The target is a polymer-forming cytoskeletal protein from an Alphaproteobacteria bacterium.

Target sequence: MGAPERQKDTRRMLTVGADILLKGEIATCDRLVIEGKVDATLNDVVTVEIAESGSFKGNATIENAEISGLFEGDLVVRGRLVINATGKVRGKITYGEIEIARGGELTGEIKIISAAGTGYQTRGNREKSREEKEKVAA

Starting nanobody, numbered sequentially along the chain: QVKLEESGGGLVQAGGSLRLSCAASGSTSSLLVMGWFRQAPGKEREFVADIWLKSGRTYYADSVKGRFTIYRDNYKNTVYLQMNSLKPEDTAVYYCNAFDKKPFEFYWGQGTQVTVSS

Co-folded model of the target and the binder:
């Protein structure tokens, strides 16, 4: 019987070729390779690779990304974001870890995940909030 | 809004095991992914593991691969982190994290302390 690695060859994969324009929503995809133009929402997509010829516009929530082409829009990369030398990323960008090669571009509103969102993390400023309420009441 | 509540932390000897739980409540129908980050004293918060709620795909930091397993309850918005072969360097506050697509927002729990004694 073959090695466990053979199961990876049946992964849910989508490639958008260089002459293709795709609009819509992509979800539950293990690996997405973009060589053409994609104008979409990516939900529950694990790995995205944007080739030098490729462009993406829209919202993307993904685990890992490697970008050599153009990304424009809202990007959440929970793991590692790699911007290669030809990559250009613009918009509202949140990442776990980042690597930018010489020549890569990242512009817009940029945050590490630990600095984003709401919940119990905002309670670390509870002492300041109590002081503000006391000052207003006074 | 989404509220995340962690439980299951505690003190354990090196080589031991713990299971963390994170229950999500509130408007949870559009959550995409839940997982765990941790923060040791004097360090930045770091990714541990996550699970994508629709596909079931899981991802792990290299430092915990083979020792930690993340999984979910099919009927509850609860995610578990089984931590085996614990080491002193696993000592940290563990935070549950979730991402919701509507609104486009991150949520955090308060954290649960895990202490691994040598």

All structures and outcomes here are computed predictions, and none has been checked by experiment.

## Trial 1: Positions 55 and 101

What does Ser55→Asn + Lys101→Leu do to the nanobody? It ranks worse than the starting design, which remains the template, the design each trial builds on. In CDR2, Ser55 hydrogen-bonds to the target's Asp44 and rests against Thr28, while Lys101 in CDR3 only grazes the surface. The variant has no reliable pose, so disruption around Asp44 is just a possibility.

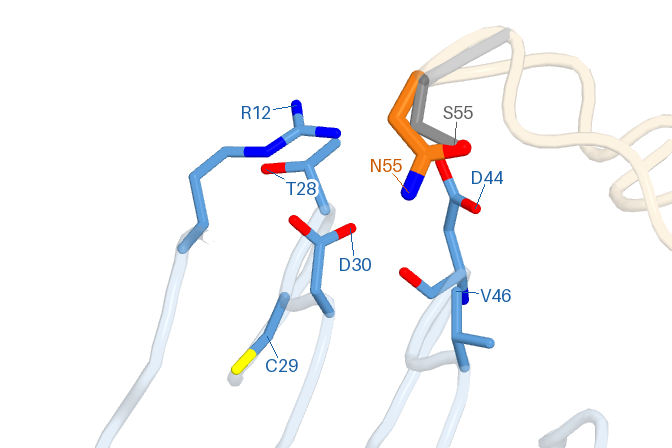
Ser55→Asn on the template's pose near the target's Thr28 and Asp44, with the old side chain gray, the new one orange and target residues blue. The close-ups each come from a single predicted structure, whose polar contacts are dashed; only those that persist from model to model count as bonds in the text.

## Trial 2: Positions 32 and 107

How does Leu32→Ala + Tyr107→Trp fare? The ranking is essentially unchanged, and the template stays. Alanine gives up the packing of CDR1's Leu32 against the target's Asn43 and Thr61. In CDR3, tryptophan settles onto the target's Thr118, which tyrosine only brushed. The pose shifts, and the two changes may offset each other.

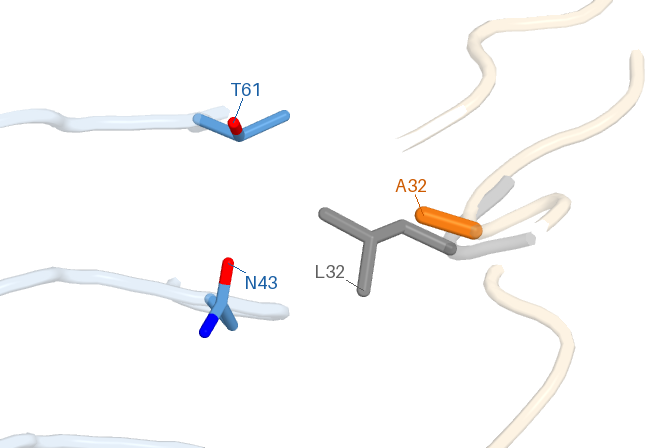
Leu32→Ala beside the target's Asn43 and Thr61.

## Trial 3: Positions 54, 55 and 104

What comes of Lys54→Arg + Ser55→Met + Phe104→Met? A large predicted loss. Lys54 in CDR2 makes little contact, but methionine cannot reproduce Ser55's side-chain hydrogen bond to the target's Asp44. The third swap removes a CDR3 ring that lies against the target's Asp74 and Val76. With no dependable pose, these effects can't be separated.

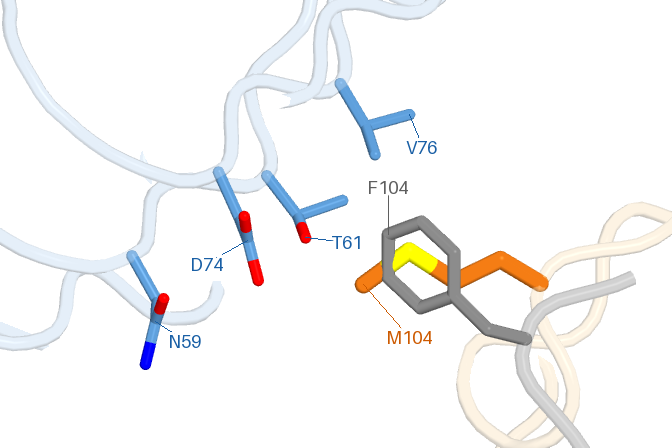
Phe104→Met with the target's Asn59, Thr61, Asp74 and Val76.

## Trial 4: Positions 52 and 105

Where does Trp52→Phe + Glu105→Gly rank? Far worse than the template, and its pose is uncertain. Trp52 in CDR2 spreads across the target's Asp44, Thr61, Ile62, Glu63 and Arg78, and hydrogen-bonds to Glu63. Phenylalanine is smaller and lacks the ring NH, a plausible cause. Glu105 hardly meets the target, though glycine there could loosen CDR3.

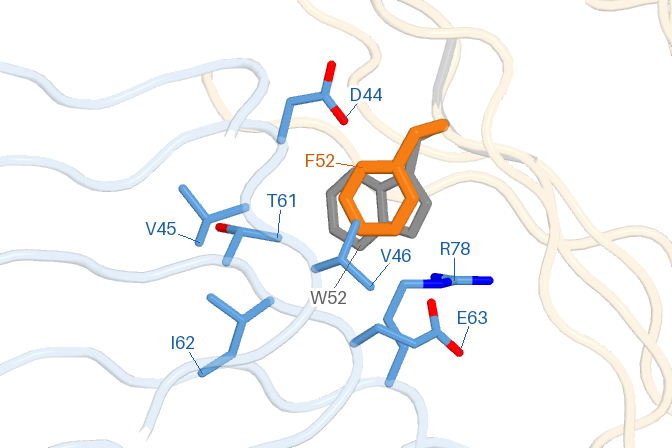
Trp52→Phe on the template's pose, near the target's Asp44, Thr61, Glu63 and Arg78.

## Trial 5: Positions 33 and 97

What happens with Val33→Trp + Asn97→Gln? The pair is predicted to strengthen binding and becomes the new template. In CDR1, Val33 reached only the target's Arg78, whereas tryptophan also covers Thr61 and Val76. In CDR3, Gln97 gives up asparagine's hydrogen bond to Arg78 and merely skims the target's Ile113.

Elsewhere, the nanobody's Arg57 gains a salt bridge to the target's Asp44, and its Asp50 no longer sits close to the target's like-charged Glu63. Broader coverage by Trp33 seems the likeliest benefit, although neither swap is tried alone.

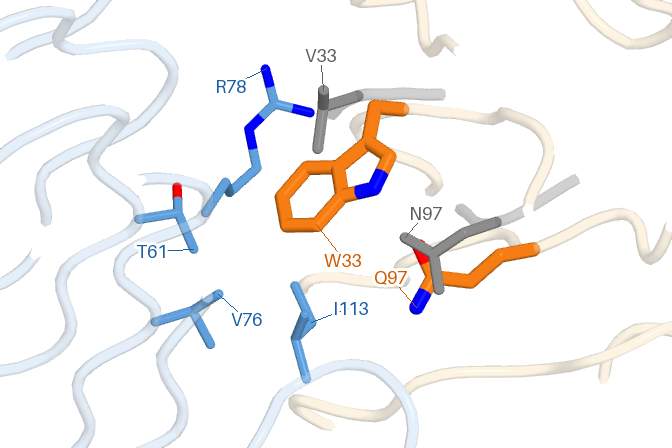
Val33→Trp + Asn97→Gln with the target's Thr61, Val76, Arg78 and Ile113.

## Trial 6: Positions 57 and 59

How does CDR2 take Arg57→Lys + Tyr59→Trp? The variant is expected to reduce affinity sharply, and no clear pose emerges. Arg57 forms salt bridges with the target's Asp30 and Asp44. Lysine keeps the charge but lacks the broad, forked tip that can engage both. Tryptophan may also be too bulky where Tyr59 meets the target's Glu63 and Arg78.

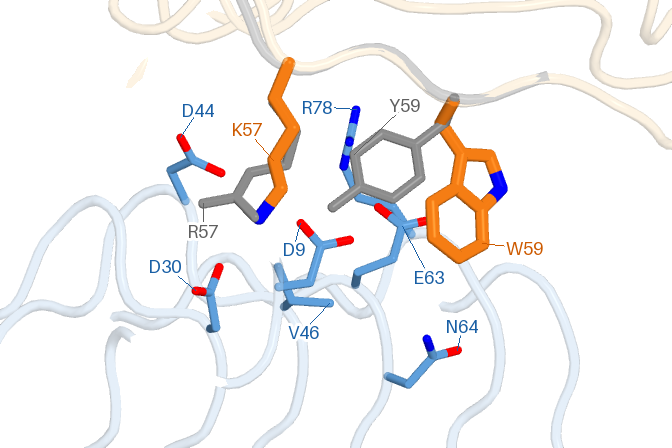
Arg57→Lys + Tyr59→Trp on the template's pose, near the target's Asp30, Asp44, Glu63 and Arg78.

## Trial 7: Positions 99 and 105

What about Phe99→Tyr + Glu105→Asp, both in CDR3? This ranks far worse, with no trustworthy pose. Phe99 sits on the target's Thr61 and Val76, where an added hydroxyl might be buried without a partner. In the current template, Glu105 forms a salt bridge with the target's Lys92, which the shorter aspartate may struggle to reach.

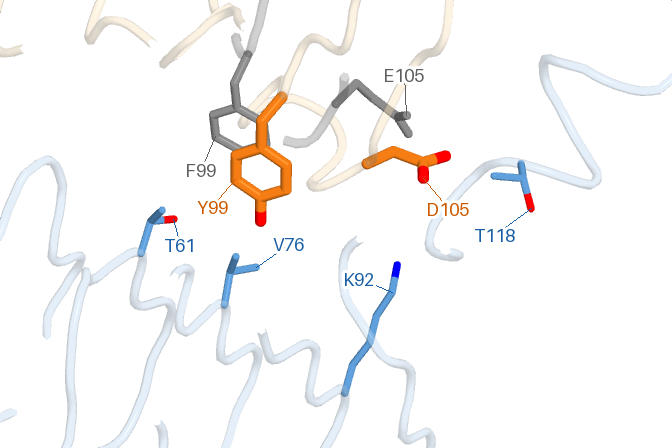
Phe99→Tyr + Glu105→Asp with the target's Thr61, Val76 and Lys92.

## Trial 8: Positions 55, 57 and 104

What is the effect of Ser55→Ile + Arg57→Asn + Phe104→Leu? Binding is predicted to weaken greatly. The first two swaps remove a hydroxyl and a positive charge facing the target's acidic Asp30 and Asp44. Leucine replaces a ring spanning the target's Asn59, Thr61, Asp74 and Val76. Any of these could matter, and the pose is unresolved.

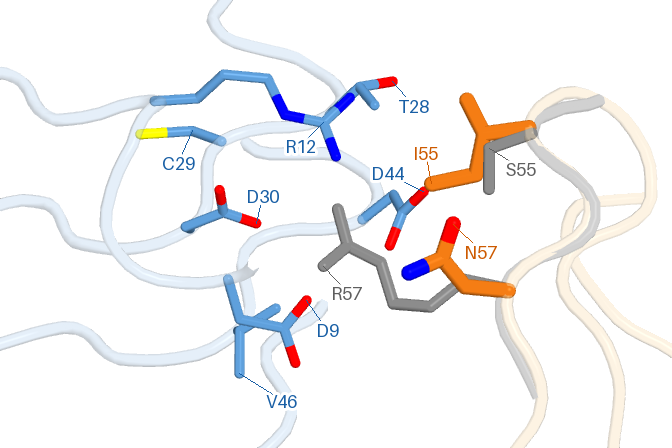
Ser55→Ile + Arg57→Asn on the template's pose, near the target's Thr28, Asp30 and Asp44.

## Trial 9: Positions 55, 101 and 107

How does Ser55→Thr + Lys101→Arg + Tyr107→Arg compare? It ranks worse. Threonine keeps a hydroxyl but loses serine's hydrogen bond to the target's Asp44. Arg101 stays at the fringe, and Arg107 finds no lasting contact. The salt bridges from the nanobody's Arg57 and Glu105 to the target's Asp30 and Lys92 also disappear, so the new charges apparently bring nothing to cover the losses.

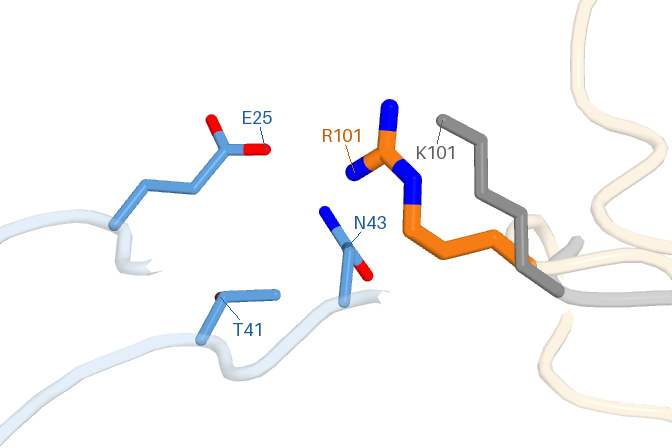
Lys101→Arg near the target's Glu25, Thr41 and Asn43.

## Trial 10: Positions 101 and 106

What does Lys101→Leu + Phe106→Trp bring? The predicted loss is large, and the variant cannot be placed with confidence. Lys101 is peripheral, but Phe106 in CDR3 nestles among the target's Val76, Thr94, Ile113 and Ala116, with a backbone hydrogen bond to Thr118. Tryptophan may overfill that spot, though Leu101, also present in trial 1, could contribute.

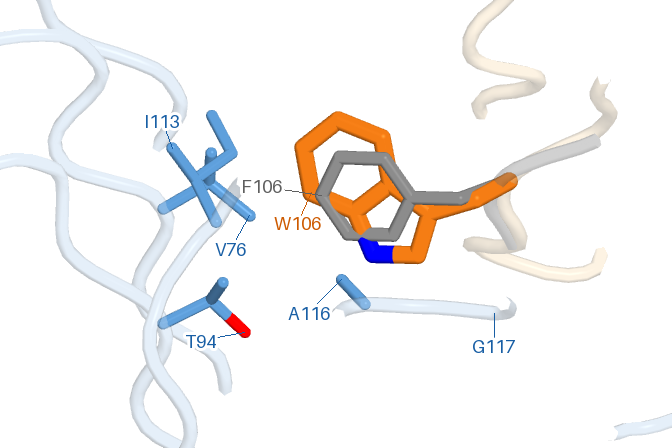
Phe106→Trp among the target's Val76, Thr94, Ile113 and Ala116.

## Trial 11: Position 50

What does Asp50→Thr do on its own? It is expected to enhance affinity substantially, and the template now carries it. This CDR2 position trades a salt bridge with the target's Arg78 for simple packing against it. The nanobody's framework Phe47 joins in on Arg78, while its Trp33 and Trp52 pick up the target's Ile113 and Thr61, respectively. A few other contacts lapse.

Burying a carboxylate means stripping away its water, and here the salt bridge may not have repaid that cost. Neutral threonine seems to let the surrounding rings fit better.

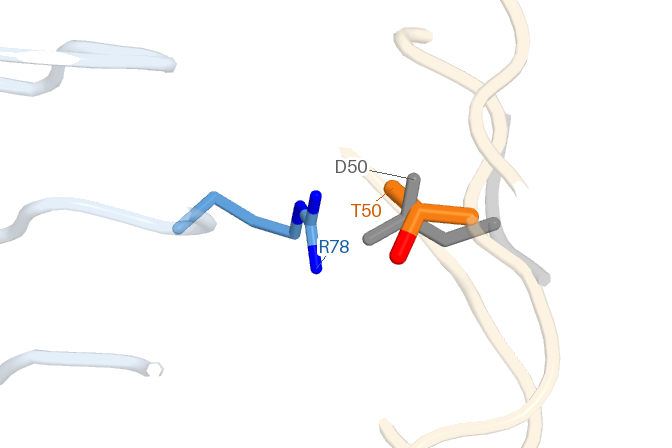
Asp50→Thr beside the target's Arg78.

## Trial 12: Positions 54, 55 and 104

How does Lys54→Gln + Ser55→Arg + Phe104→Lys turn out? It gives a predicted gain, and all three swaps enter the template. Gln54 rests on the target's Thr28, as lysine did. Where Ser55 hydrogen-bonded to the target's Asp44, arginine forms salt bridges with Asp30 and Asp44 and hydrogen-bonds to the backbone of Cys29 and Asp44, despite the nearby positive Arg12.

Lys104 gives up phenylalanine's contact with the target's Val76 for a salt bridge to Asp74 and a hydrogen bond to Asn59. Matching charges at both sites probably explains the gain, but their shares are unknown.

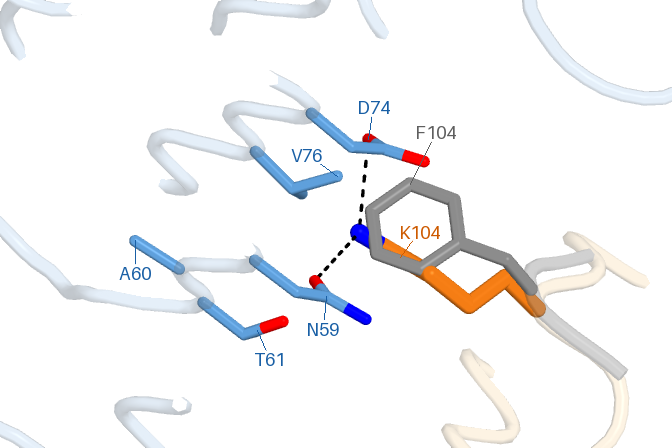
Phe104→Lys with the target's Asn59, Asp74 and Val76.

## Trial 13: Positions 54 and 55

What follows from Gln54→Leu + Arg55→Trp? Binding is predicted to weaken. Leucine keeps the packing on the target's Thr28, and tryptophan both packs and hydrogen-bonds there. Gone, however, are arginine's salt bridges to the target's Asp30 and Asp44 and its hydrogen bonds to the backbone. Bulk appears to be a poor substitute for charge at these acidic loops.

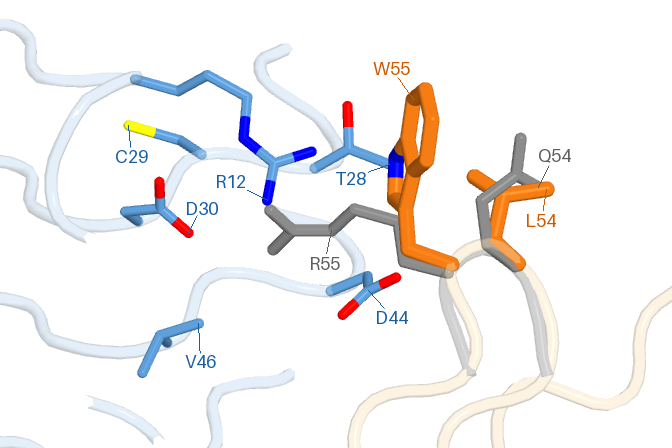
Gln54→Leu + Arg55→Trp near the target's Thr28, Cys29, Asp30 and Asp44.

## Trial 14: Positions 59, 99 and 106

Where does Tyr59→Asn + Phe99→Ser + Phe106→His land? It ranks far worse, without a convincing pose. Tyr59 leans on the target's Glu63, Phe99 covers Thr61 and Val76, and Phe106 covers Val76 through to Ile113. Each becomes smaller and more polar, which probably leaves the target's hydrophobic strand surface poorly covered.

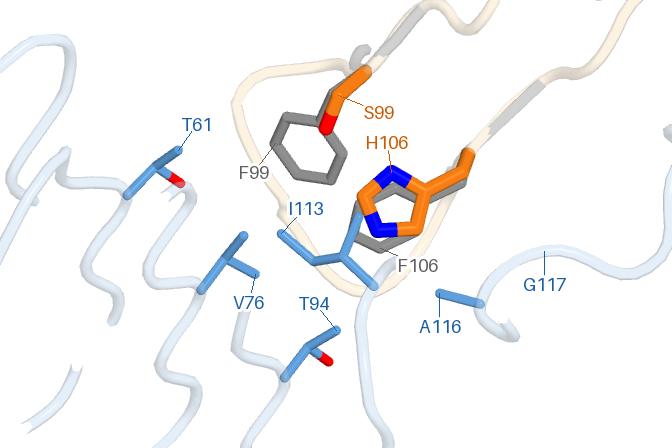
Phe99→Ser + Phe106→His on the template's pose, near the target's Thr61, Val76, Thr94 and Ile113.

## Trial 15: Position 104

What is the result of Lys104→Pro alone? A steep predicted loss, with no settled pose. Proline can supply neither lysine's salt bridge to the target's Asp74 nor its hydrogen bond to Asn59. It also constrains the backbone and could reshape CDR3. The position clearly matters to the prediction, but charge and loop shape are both possible reasons.

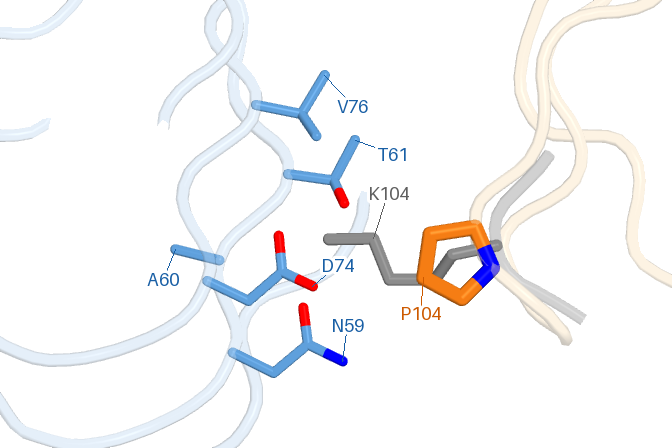
Lys104→Pro on the template's pose, near the target's Asn59 and Asp74.

## Trial 16: Positions 33, 52 and 57

What happens under Trp33→Gln + Trp52→Asn + Arg57→Met? This combination is expected to reduce affinity greatly. It removes the tryptophans covering the target's Thr61 and Arg78, along with the salt bridge to Asp30. The nanobody is modelled in a different pose, with the new residues touching the target's Leu106, Thr107, Gly108 and Ile110. That move suggests the old side chains help select the site.

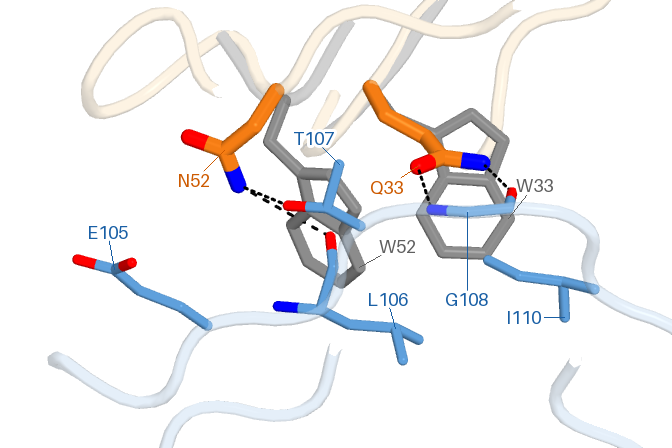
Trp33→Gln + Trp52→Asn, with the template laid onto the variant's pose near the target's Leu106, Thr107, Gly108 and Ile110.

## Trial 17: Positions 33, 50 and 104

How does Trp33→Gln + Thr50→Asp + Lys104→Thr rank? Far worse, and its placement is unclear. Glutamine replaces the ring spanning the target's Thr61, Val76, Arg78 and Ile113. Aspartate restores the charge whose removal helped in trial 11, and threonine cannot form a salt bridge with the target's Asp74. All three may contribute.

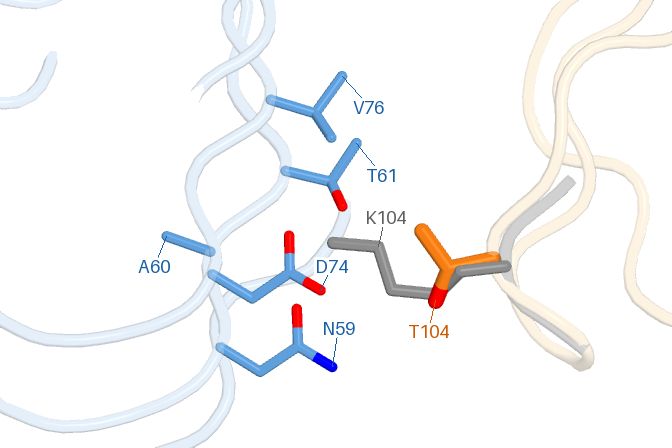
Lys104→Thr on the template's pose, near the target's Asn59 and Asp74.

## Trial 18: Positions 97 and 104

What does Gln97→Ile + Lys104→Gly do? It is predicted to weaken binding considerably. Isoleucine, like glutamine, only skims the target's Ile113, while glycine loses lysine's bonds to Asn59 and Asp74. The pose shifts: the nanobody's Thr50 gains a hydrogen bond to the target's Arg78, but Trp33 slips off Val76 and Trp52 off Arg78. Losing Lys104 is the likelier cause, given trial 15.

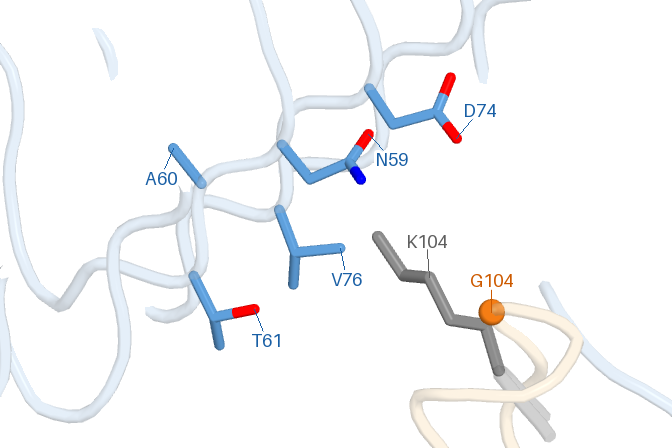
Lys104→Gly with the target's Asn59, Asp74 and Val76.

## What this target wants

The best design comes from trial 12 and carries Val33→Trp + Asp50→Thr + Lys54→Gln + Ser55→Arg + Asn97→Gln + Phe104→Lys. It ranks far better than the start, with a confidently predicted interface.

Final sequence: QVKLEESGGGLVQAGGSLRLSCAASGSTSSLLWMGWFRQAPGKEREFVATIWLQRGRTYYADSVKGRFTIYRDNYKNTVYLQMNSLKPEDTAVYYCQAFDKKPKEFYWGQGTQVTVSS

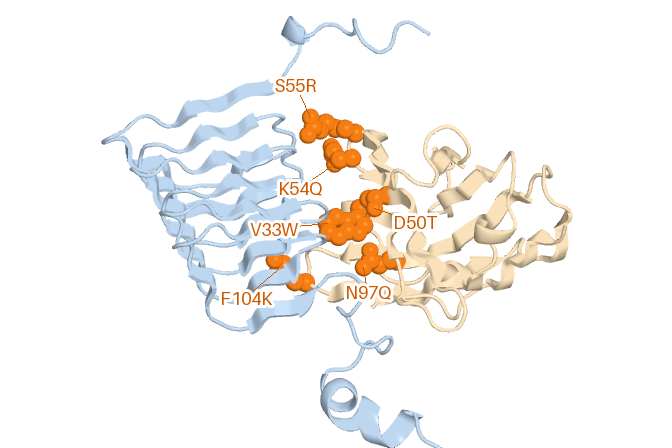
The whole final complex, with the target pale blue, the nanobody pale orange and side chains that differ from the start as orange spheres.

The predictions favor an aromatic center. The nanobody's Trp33, Trp52, Phe99 and Phe106 together cover the target's Thr61, Val76, Arg78 and Ile113, with Trp52 also hydrogen-bonding to Glu63. Framework Phe37, Phe47 and Trp108 extend that surface. Facing the target's Arg78, small, neutral threonine at position 50 does much better than aspartate.

Around this center, the predictions favor long, positive side chains aimed at acidic residues: the nanobody's Arg55 and Arg57 at the target's Asp30 and Asp44 loops, and its Lys104 at Asp74 and Asn59. Added positive charge with no partner shows no benefit.

They disfavor an acid at nanobody position 50, proline at 104, and combinations that strip out those positive charges or shrink the central rings. Even close substitutes at 52, 57, 99 and 106 appear only in variants that rank far worse, though always alongside other swaps, so those residues are the safest to leave as they are.